Side-chain swaps in a minibinder against a TetR family regulator

The target is a TetR family transcriptional regulator from Pseudovibrio.

Target sequence, possibly one domain of the protein: MLLRDKRAVKSRSALIEAGLAELPVNPTASLTEIAEIAGIGRATLYRHFASREALIEEILAVSFDDLVNALMPMENENLRGKKAMLRAVELMMPLANKLRFLSTFWVEGERVLSKDPRYAMMENETILAIEQAKQDGDIRKDMPTRWVMNTYDMLIFTAWDMNARGEASIEEVTRLLTTTFFEGVSPKS

Starting binder sequence: SSLLERLIAAYRSLSFDEKVALARETGEGGPFTPLIEGAAEAVAYLERKAPSSPAAAEFLRRLRAM

Structure prediction before any mutation:
């Protein structure tokens, strides 16, 4: 690989890292502002990304790949229902700073990532885990599975954002997510 | 109970690559989106896909062997 090619790989990675870090806290940041943060000149920027949308799409792809890789240990663990849902949370929370991007840009993420077959696979895994949790009595049978899945996803997004903002530790956001999802926010009698 | 449990068991018998192939061949929303409507609906969906999806056909073969 030519030295110029190695610099191009580093420049692309620097732009992705800068966007990943900046866009969640400054969603209106321009492409040139991201390049400035990364220390990348304007000509080099446009060689890698034709638009702000193209950069966001690439960061979404990288963030999703990180999510898939973080969950891979579960393929060998044979967990079901509630235990599978809790294990997924445990594996995802340490990566909050990287995965927070998915929560900030979830509308764009759904549009872009729905074409990746791994996205459909993860949705299916979640649906199956929820159905098992209903069978096991851990989730109410009278709640629609799509509602339960969306609630689980949004609580994960909330936990990622709180941890990435420094508002609570990984341990605390995991506890808050788990309690809210399986028990709610009301005290029990 | 039995059909849903067999669907889950058949799915868990798939490797990661087989799960990805099944998702790719059966379309957006995945092979078990109809499961939200019930286990019988999920099977019917896979049966409709099987003529054009080797992954769906193999899944159904495993399901029926259970």
């Amino acid at each position: 690989m030519l030295l110029r090619d190695k610099r191009a790989v580093k420049s692309r990675s620097a732009l992705i890292e800068a966007g990943l870090a900046e866009l969640p806290v400054n969603p209106t940041a321009s492409l040139t502002e991201i390049a400035e943060i990364a220390g990348i000149g304007r000509a080099t920027l446009y060689r890698h990304f034709a638009s702000r949308e193209a950069l966001i799409e690439e960061i979404l792809a990288v963030s999703f790949d990180d999510l898939v890789n973080a969950l891979m240990p579960m393929e060998n663990e044979n967990l079901r229902g509630k235990k599978a849902m809790l294990r997924a949370v445990e594996l995802m929370m340490p990566l909050a700073n990287k995965l927070r991007f998915l929560s900030t840009f979830w509308v764009e993420g759904e549009r872009v990532l729905s074409k990746d077959p791994r996205y459909a696979m993860m949705e299916n895994e979640t649906i199956l885990a929820i159905e098992q949790a209903k069978q096991d009595g851990d989730i109410r049978k009278d709640m629609p599975t799509r509602w339960v899945m969306n609630t689980y996803d949004m609580l994960i997004f909330t936990a990622w954002d709180m941890n990435a903002r420094g508002e609570a530790s990984i341990e605390e956001v995991t506890r808050l997510l788990t309690t809210t999802f399986f028990e709610g926010v009301s005290p029990k009698s | 109970s039995s059909l849903l449990e067999r669907l889950i068991a058949a799915y868990r018998s798939l490797s990661f690559d087989e799960k990805v192939a099944l998702a790719r061949e059966t379309g957006e929303g995945g092979p078990f989106t109809p499961l939200i409507e019930g286990a019988a609906e999920a099977v019917a969906y896979l049966e409709r896909k099987a003529p054009s999806s080797p992954a769906a056909a193999e899944f159904l073969r495993r399901l029926r062997a259970m």

All structures and binding outcomes here are computed predictions, not measurements.

The first mutant carries p.Ala23Phe in the binder's second helix, where alanine rests against target Pro117 and Met121. It is predicted to outperform the starting design by a wide margin. The ring keeps those partners and reaches target Ala120 and Asn124, while binder Gly29 and Thr33 gain backbone hydrogen bonds to that asparagine. Phenylalanine probably fills space that alanine leaves empty. The swap is kept.

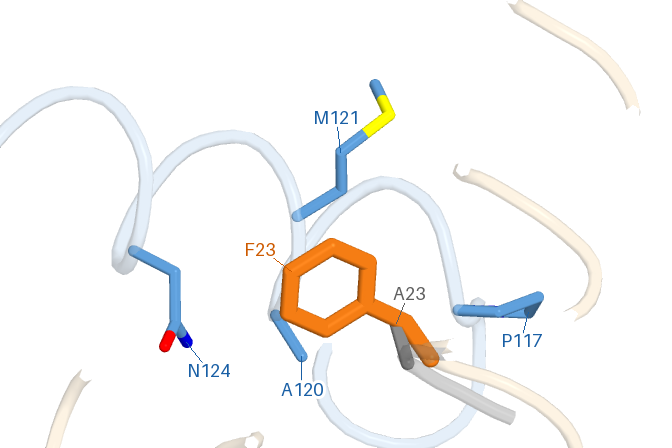
The p.Ala23Phe swap, with the old side chain gray, the new one orange, and target Pro117, Ala120, Met121 and Asn124 blue. Only one of the repeated predictions is pictured each time, with dashes for its possible hydrogen bonds; the discussion ignores those that don't recur across predictions.

Next, p.Tyr11Lys joins p.Phe16Leu. Binder Tyr11, in the first helix, hydrogen-bonds to target Glu125 and touches Leu128; binder Phe16, in the second, meets target Met72, Glu75 and Met121. This mutant is expected to bind far worse than the best design so far. No reliable complex emerges, perhaps because losing both rings removes too much packing. The pair is dropped.

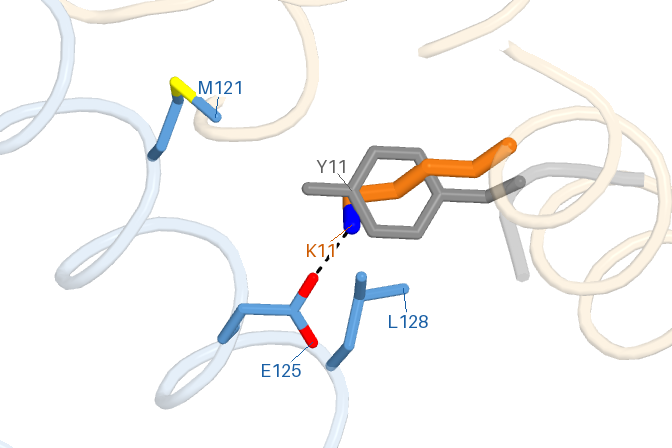
The p.Tyr11Lys swap beside target Met121, Glu125 and Leu128.

The swaps p.Glu5Lys and p.Arg24Asn replace a first-helix glutamate grazing target Gln135 and a second-helix arginine lying against target Pro117. If they go ahead, the best design so far remains much the better predicted binder. Binder Lys5 has no lasting partner and Asn24 still meets target Pro117, so the contacts hardly explain the loss.

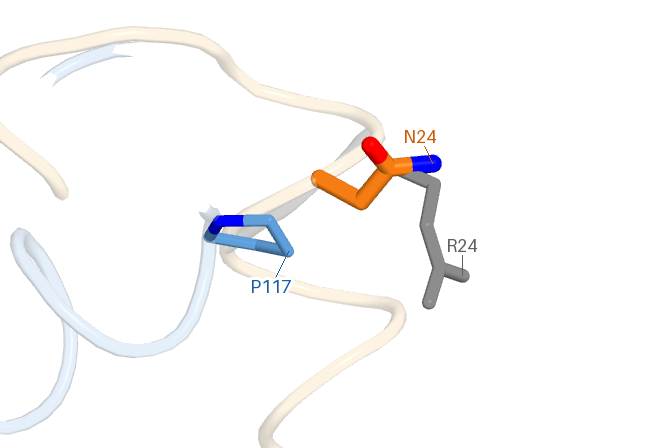
The p.Arg24Asn swap beside target Pro117.

Another mutant combines p.Val20Ala and p.Phe32Ile. Binder Val20, in the second helix, touches target Pro117 and Arg118. Binder Phe32, in the third, lies against target Asn124 and Leu128, with a backbone hydrogen bond to the former. Modelled binding is far looser, with no dependable placement. Both side chains shrink, so lost nonpolar packing is plausible.

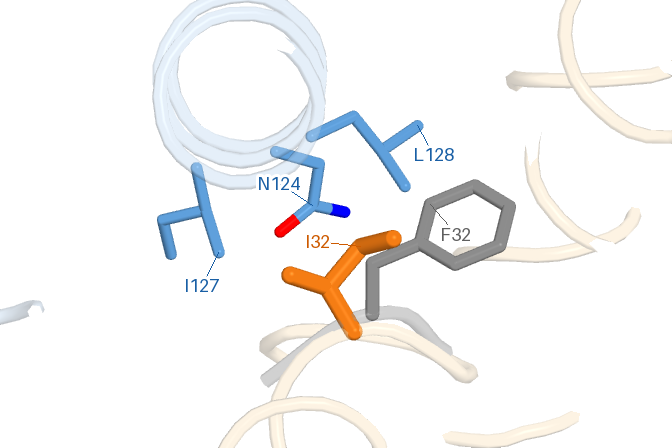
The p.Phe32Ile swap near target Asn124, Ile127 and Leu128.

In the second helix, p.Phe16Ala removes the ring against target Met72, Glu75 and Met121, and p.Lys19Arg replaces a lysine salt-bridged to target Glu75. Applied to the best design so far, they disfavor predicted binding. Arginine preserves the bridge, but alanine makes no stable contact and the helix leaves target Pro117. The missing ring seems the likelier cause, though it is not tested alone.

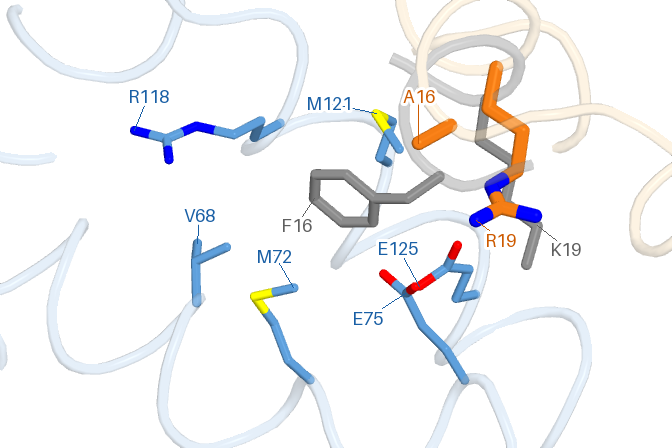
The p.Phe16Ala and p.Lys19Arg swaps with target Met72, Glu75 and Met121.

The swap p.Phe23Glu replaces the ring covering target Pro117, Ala120, Met121 and Asn124. In the prediction, it falls far short of the best design so far. No trustworthy arrangement is found; a carboxylate is probably costly to bury on this largely nonpolar patch.

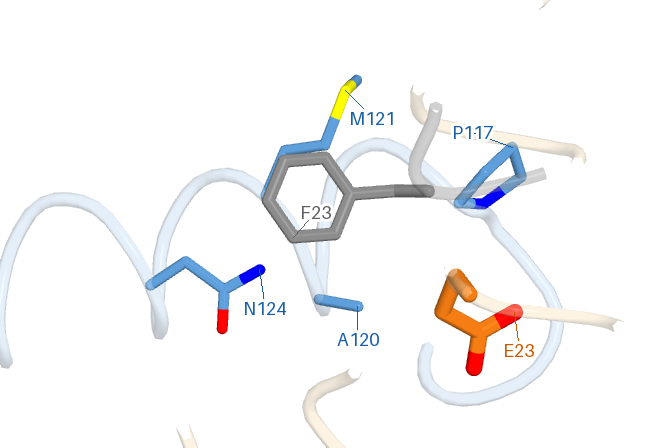
The p.Phe23Glu swap with target Pro117, Ala120, Met121 and Asn124.

Now p.Lys19Asp changes the salt-bridge partner of target Glu75, and p.Phe32Tyr changes the ring on target Asn124 and Leu128. This mutant is predicted to bind worse. The binder sits differently, with its Asp19 against target Arg146 and its Tyr32 against target Glu131. Reversing the charge beside a glutamate may contribute, as may the added hydroxyl.

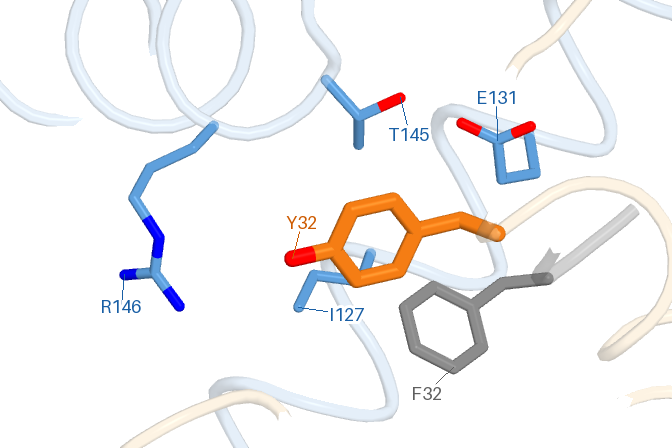
The p.Phe32Tyr swap near target Ile127, Glu131, Thr145 and Arg146, with the old binder laid onto the new pose.

In the loop before the third helix, p.Pro31Leu replaces a proline that only brushes target Asn124. With this swap, the best design so far is still expected to be the better binder. Leucine makes equally little contact, while packing shifts elsewhere, including binder Tyr11 leaving target Leu128. Proline's rigidity may help shape the loop.

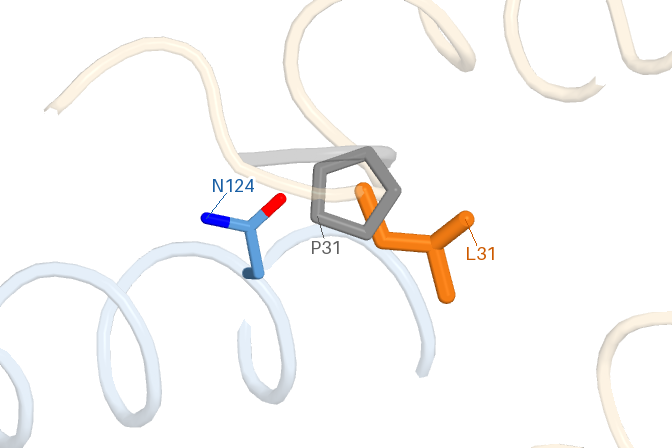
The p.Pro31Leu swap beside target Asn124.

The swaps p.Lys19Phe and p.Arg24Met replace the residues bridging to target Glu75 and touching target Pro117. Computed binding is looser. Binder Phe19 reaches target Ala120, Met121 and Asn124, but the methionine finds no stable partner, and binder Arg12 loses hydrogen bonds to target Asn78 and Leu79. The new packing apparently cannot repay the lost polar interactions.

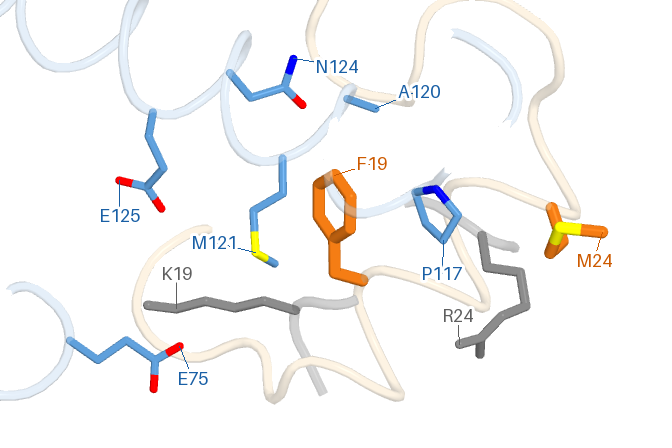
The p.Lys19Phe and p.Arg24Met swaps with target Glu75, Pro117, Ala120, Met121 and Asn124.

Back in the loop, p.Gly29Gln and p.Gly30Arg replace glycines beside target Asn124, the first making a backbone hydrogen bond and the second grazing it. Together they strongly disfavor predicted binding. The complex cannot be modelled reliably, possibly because the loop needs backbone angles that glycine adopts most easily.

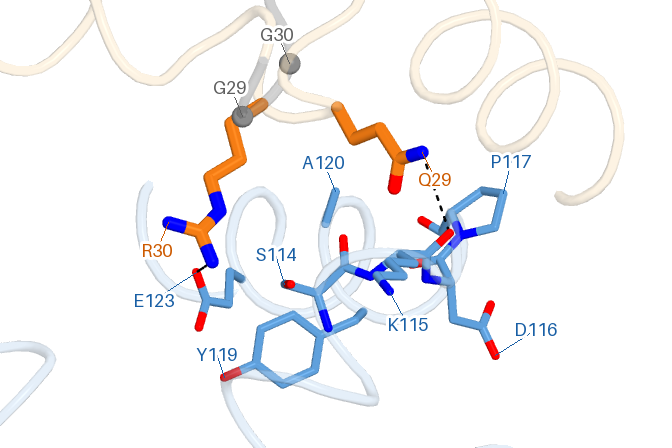
The p.Gly29Gln and p.Gly30Arg swaps near target Asp116, Pro117, Ala120 and Glu123.

The pair p.Tyr11Trp and p.Phe32Ala enlarges the ring at target Glu125 and Leu128 and removes the one at target Asn124 and Leu128. It is predicted to underperform the best design so far. Tryptophan still hydrogen-bonds to target Glu125 and alanine retains the backbone bond, but binder Phe16 leaves target Met72 and Glu75. Redistributing bulk may tilt the binder.

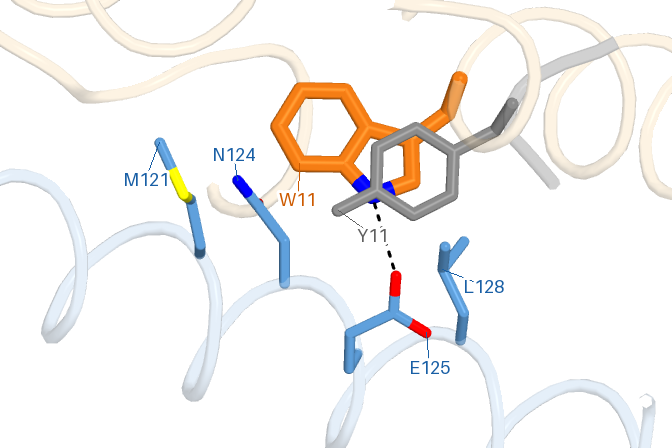
The p.Tyr11Trp swap with target Met121, Asn124, Glu125 and Leu128.

In the first helix, p.Ile8Val shortens a side chain on target Leu128 and Gln132, while p.Tyr11Asn replaces the tyrosine bonded to target Glu125. This mutant is expected to bind better. Valine keeps its partners, asparagine keeps the hydrogen bond, binder Leu4 gains target Glu131 and Gln132, and binder Phe16 gains target Val68. Smaller side chains may let the helix settle, though neither swap earns credit alone. Both are kept.

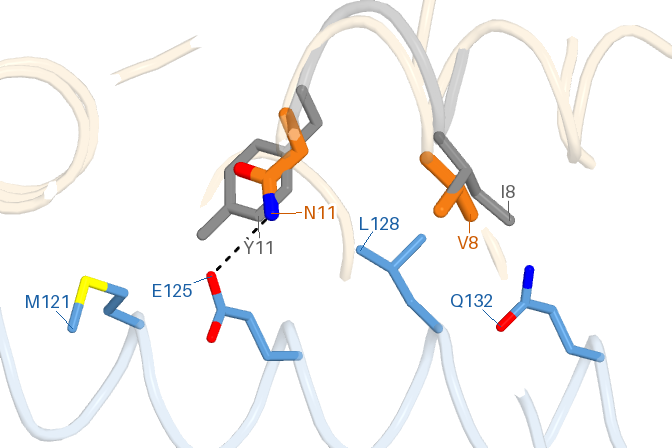
The p.Tyr11Asn and p.Ile8Val swaps with target Met121, Glu125, Leu128 and Gln132.

In the same helix, p.Leu4Lys replaces the leucine on target Glu131 and Gln132, and p.Val8Ile replaces the valine on target Leu128 and Gln132. If both are made, the best design so far stays far ahead in predicted binding. Lysine forms a salt bridge with target Glu131, but isoleucine misses target Leu128 and binder Glu5 loses a bridge to target Arg80. The helix may sit less well despite its new charge pair.

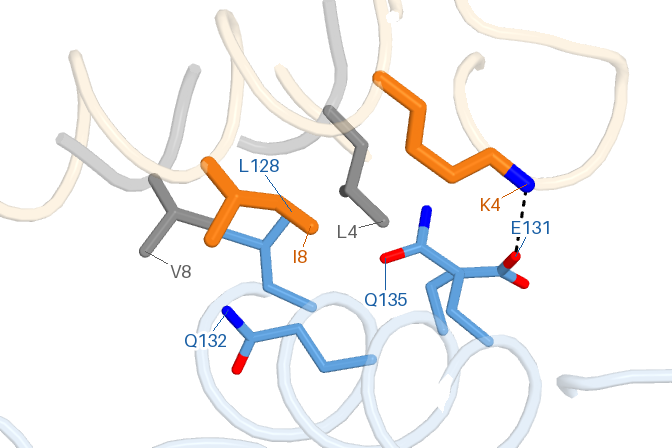
The p.Leu4Lys and p.Val8Ile swaps with target Leu128, Glu131, Gln132 and Gln135.

Next come p.Phe16Tyr, at the ring among target Val68, Met72, Glu75, Arg118 and Met121, and p.Phe23Gly, at the ring spanning target Pro117 to Asn124. Modelled binding is much looser. Tyrosine misses target Val68 and Arg118, glycine scarcely reaches the surface, and binder Gly29 and Phe32 lose their backbone bonds to target Asn124. Emptying position 23 probably matters, though the hydroxyl may also cost something.

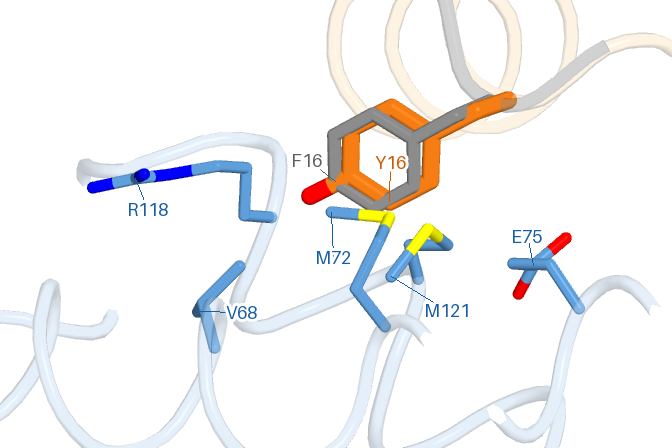
The p.Phe16Tyr swap among target Val68, Met72, Glu75, Arg118 and Met121.

The swap p.Arg12Pro replaces a first-helix arginine that touches target Asn78 and hydrogen-bonds to the backbone of target Leu79. It heavily disfavors computed binding, leaving no convincing placement. Proline cannot donate that bond and probably distorts the helix too.

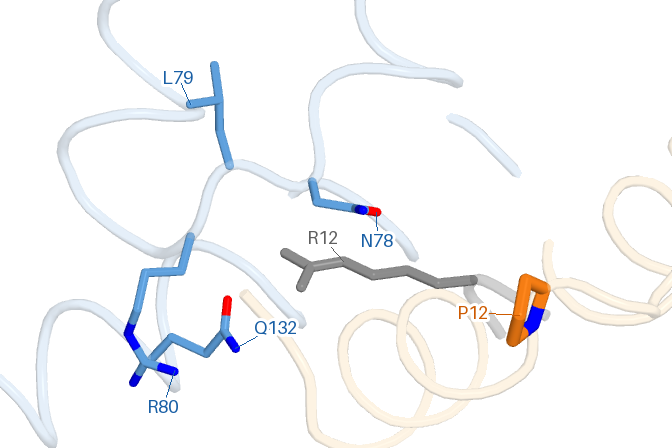
The p.Arg12Pro mutant laid onto the earlier design's pose, near target Asn78, Leu79, Arg80 and Gln132.

The swap p.Asn11Tyr, at target Glu125 and Leu128, accompanies p.Phe16Trp, at the site lined by target Val68, Met72, Glu75, Arg118 and Met121. This mutant is predicted to outperform the best design so far. Tyrosine keeps the hydrogen bond and adds packing against target Glu125. Tryptophan meets the same partners as phenylalanine and may cover them more fully, but the contributions cannot be separated. Both swaps are kept.

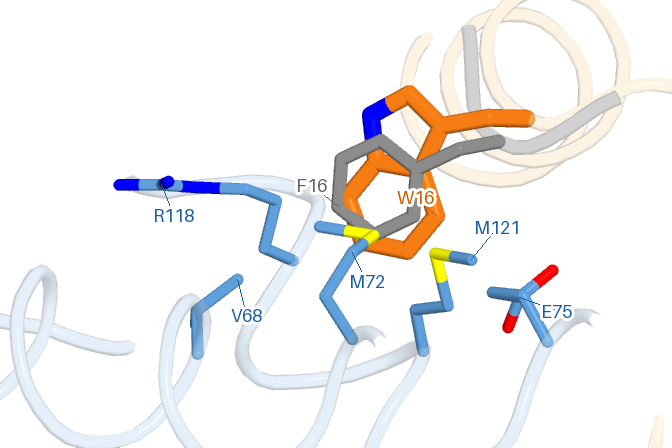
The p.Phe16Trp swap among target Val68, Met72, Glu75, Arg118 and Met121.

Then p.Trp16Tyr alters the ring in that site, and p.Phe23Ala removes the one across target Pro117, Ala120, Met121 and Asn124. The mutant is expected to bind far worse. Tyrosine again misses target Val68 and Arg118, alanine falls short of target Ala120 and Asn124, and binder Gly29 loses its backbone bond. Both sites are probably underfilled.

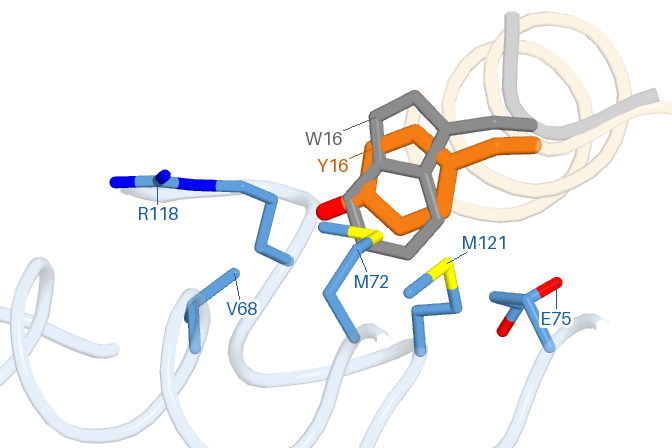
The p.Trp16Tyr swap among target Val68, Met72, Glu75, Arg118 and Met121.

On its own, p.Phe32Tyr adds a hydroxyl to the ring against target Asn124 and Leu128. If it goes ahead, the best design so far remains by far the better predicted binder. Tyrosine holds no lasting contact, and binder Gly29 loses its bond to target Asn124. The site probably lacks room or a partner for the hydroxyl.

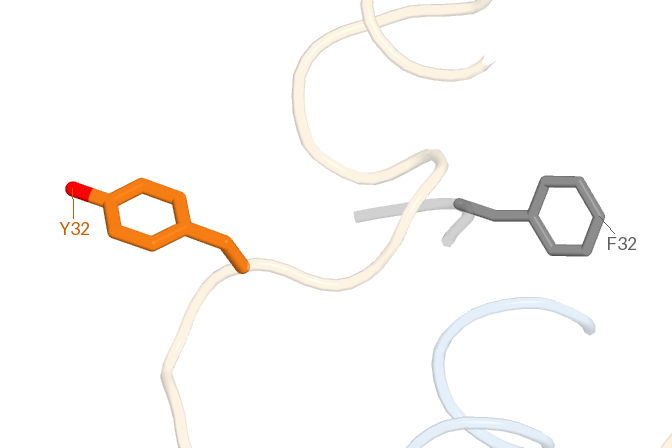
The p.Phe32Tyr swap, with the old binder laid onto the new pose and no target residue close enough to draw.

The best design overall carries p.Ile8Val, p.Phe16Trp and p.Ala23Phe, with tyrosine restored at position 11. It is predicted to bind far better than the start, through a confidently modelled interface.

Final binder sequence: SSLLERLVAAYRSLSWDEKVALFRETGEGGPFTPLIEGAAEAVAYLERKAPSSPAAAEFLRRLRAM

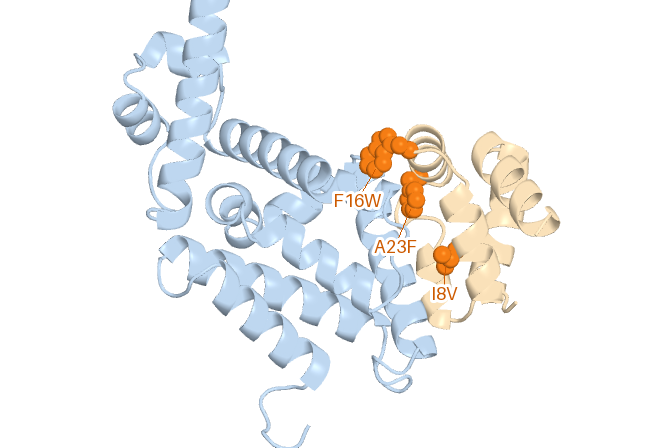
The whole final complex, with the target pale blue, the binder pale orange and the changed side chains as orange spheres.

For this target, the predictions favor an interface carried by aromatic side chains. The clearest case is binder Phe23, covering target Pro117, Ala120, Met121 and Asn124. They also favor tryptophan or phenylalanine at binder position 16, reaching target Val68 and Met72, and phenylalanine at position 32, against target Asn124 and Leu128.

Around these rings, the favored designs keep binder Lys19 paired with target Glu75, binder Arg12 bonded to the target's Leu79 backbone, and tyrosine or asparagine at binder position 11 bonded to target Glu125. Binder Leu4 and Val8 supply modest nonpolar packing near target Gln132, while binder Gly29, Phe32 and Thr33 offer backbone hydrogen bonds to target Asn124.

The predictions argue against a tiny or acidic residue at binder position 23, tyrosine at 32, proline at 12, and disturbing the loop's glycines and proline. Preferences seen only in paired swaps, including those at positions 4, 8, 11, 16 and 19, are less certain.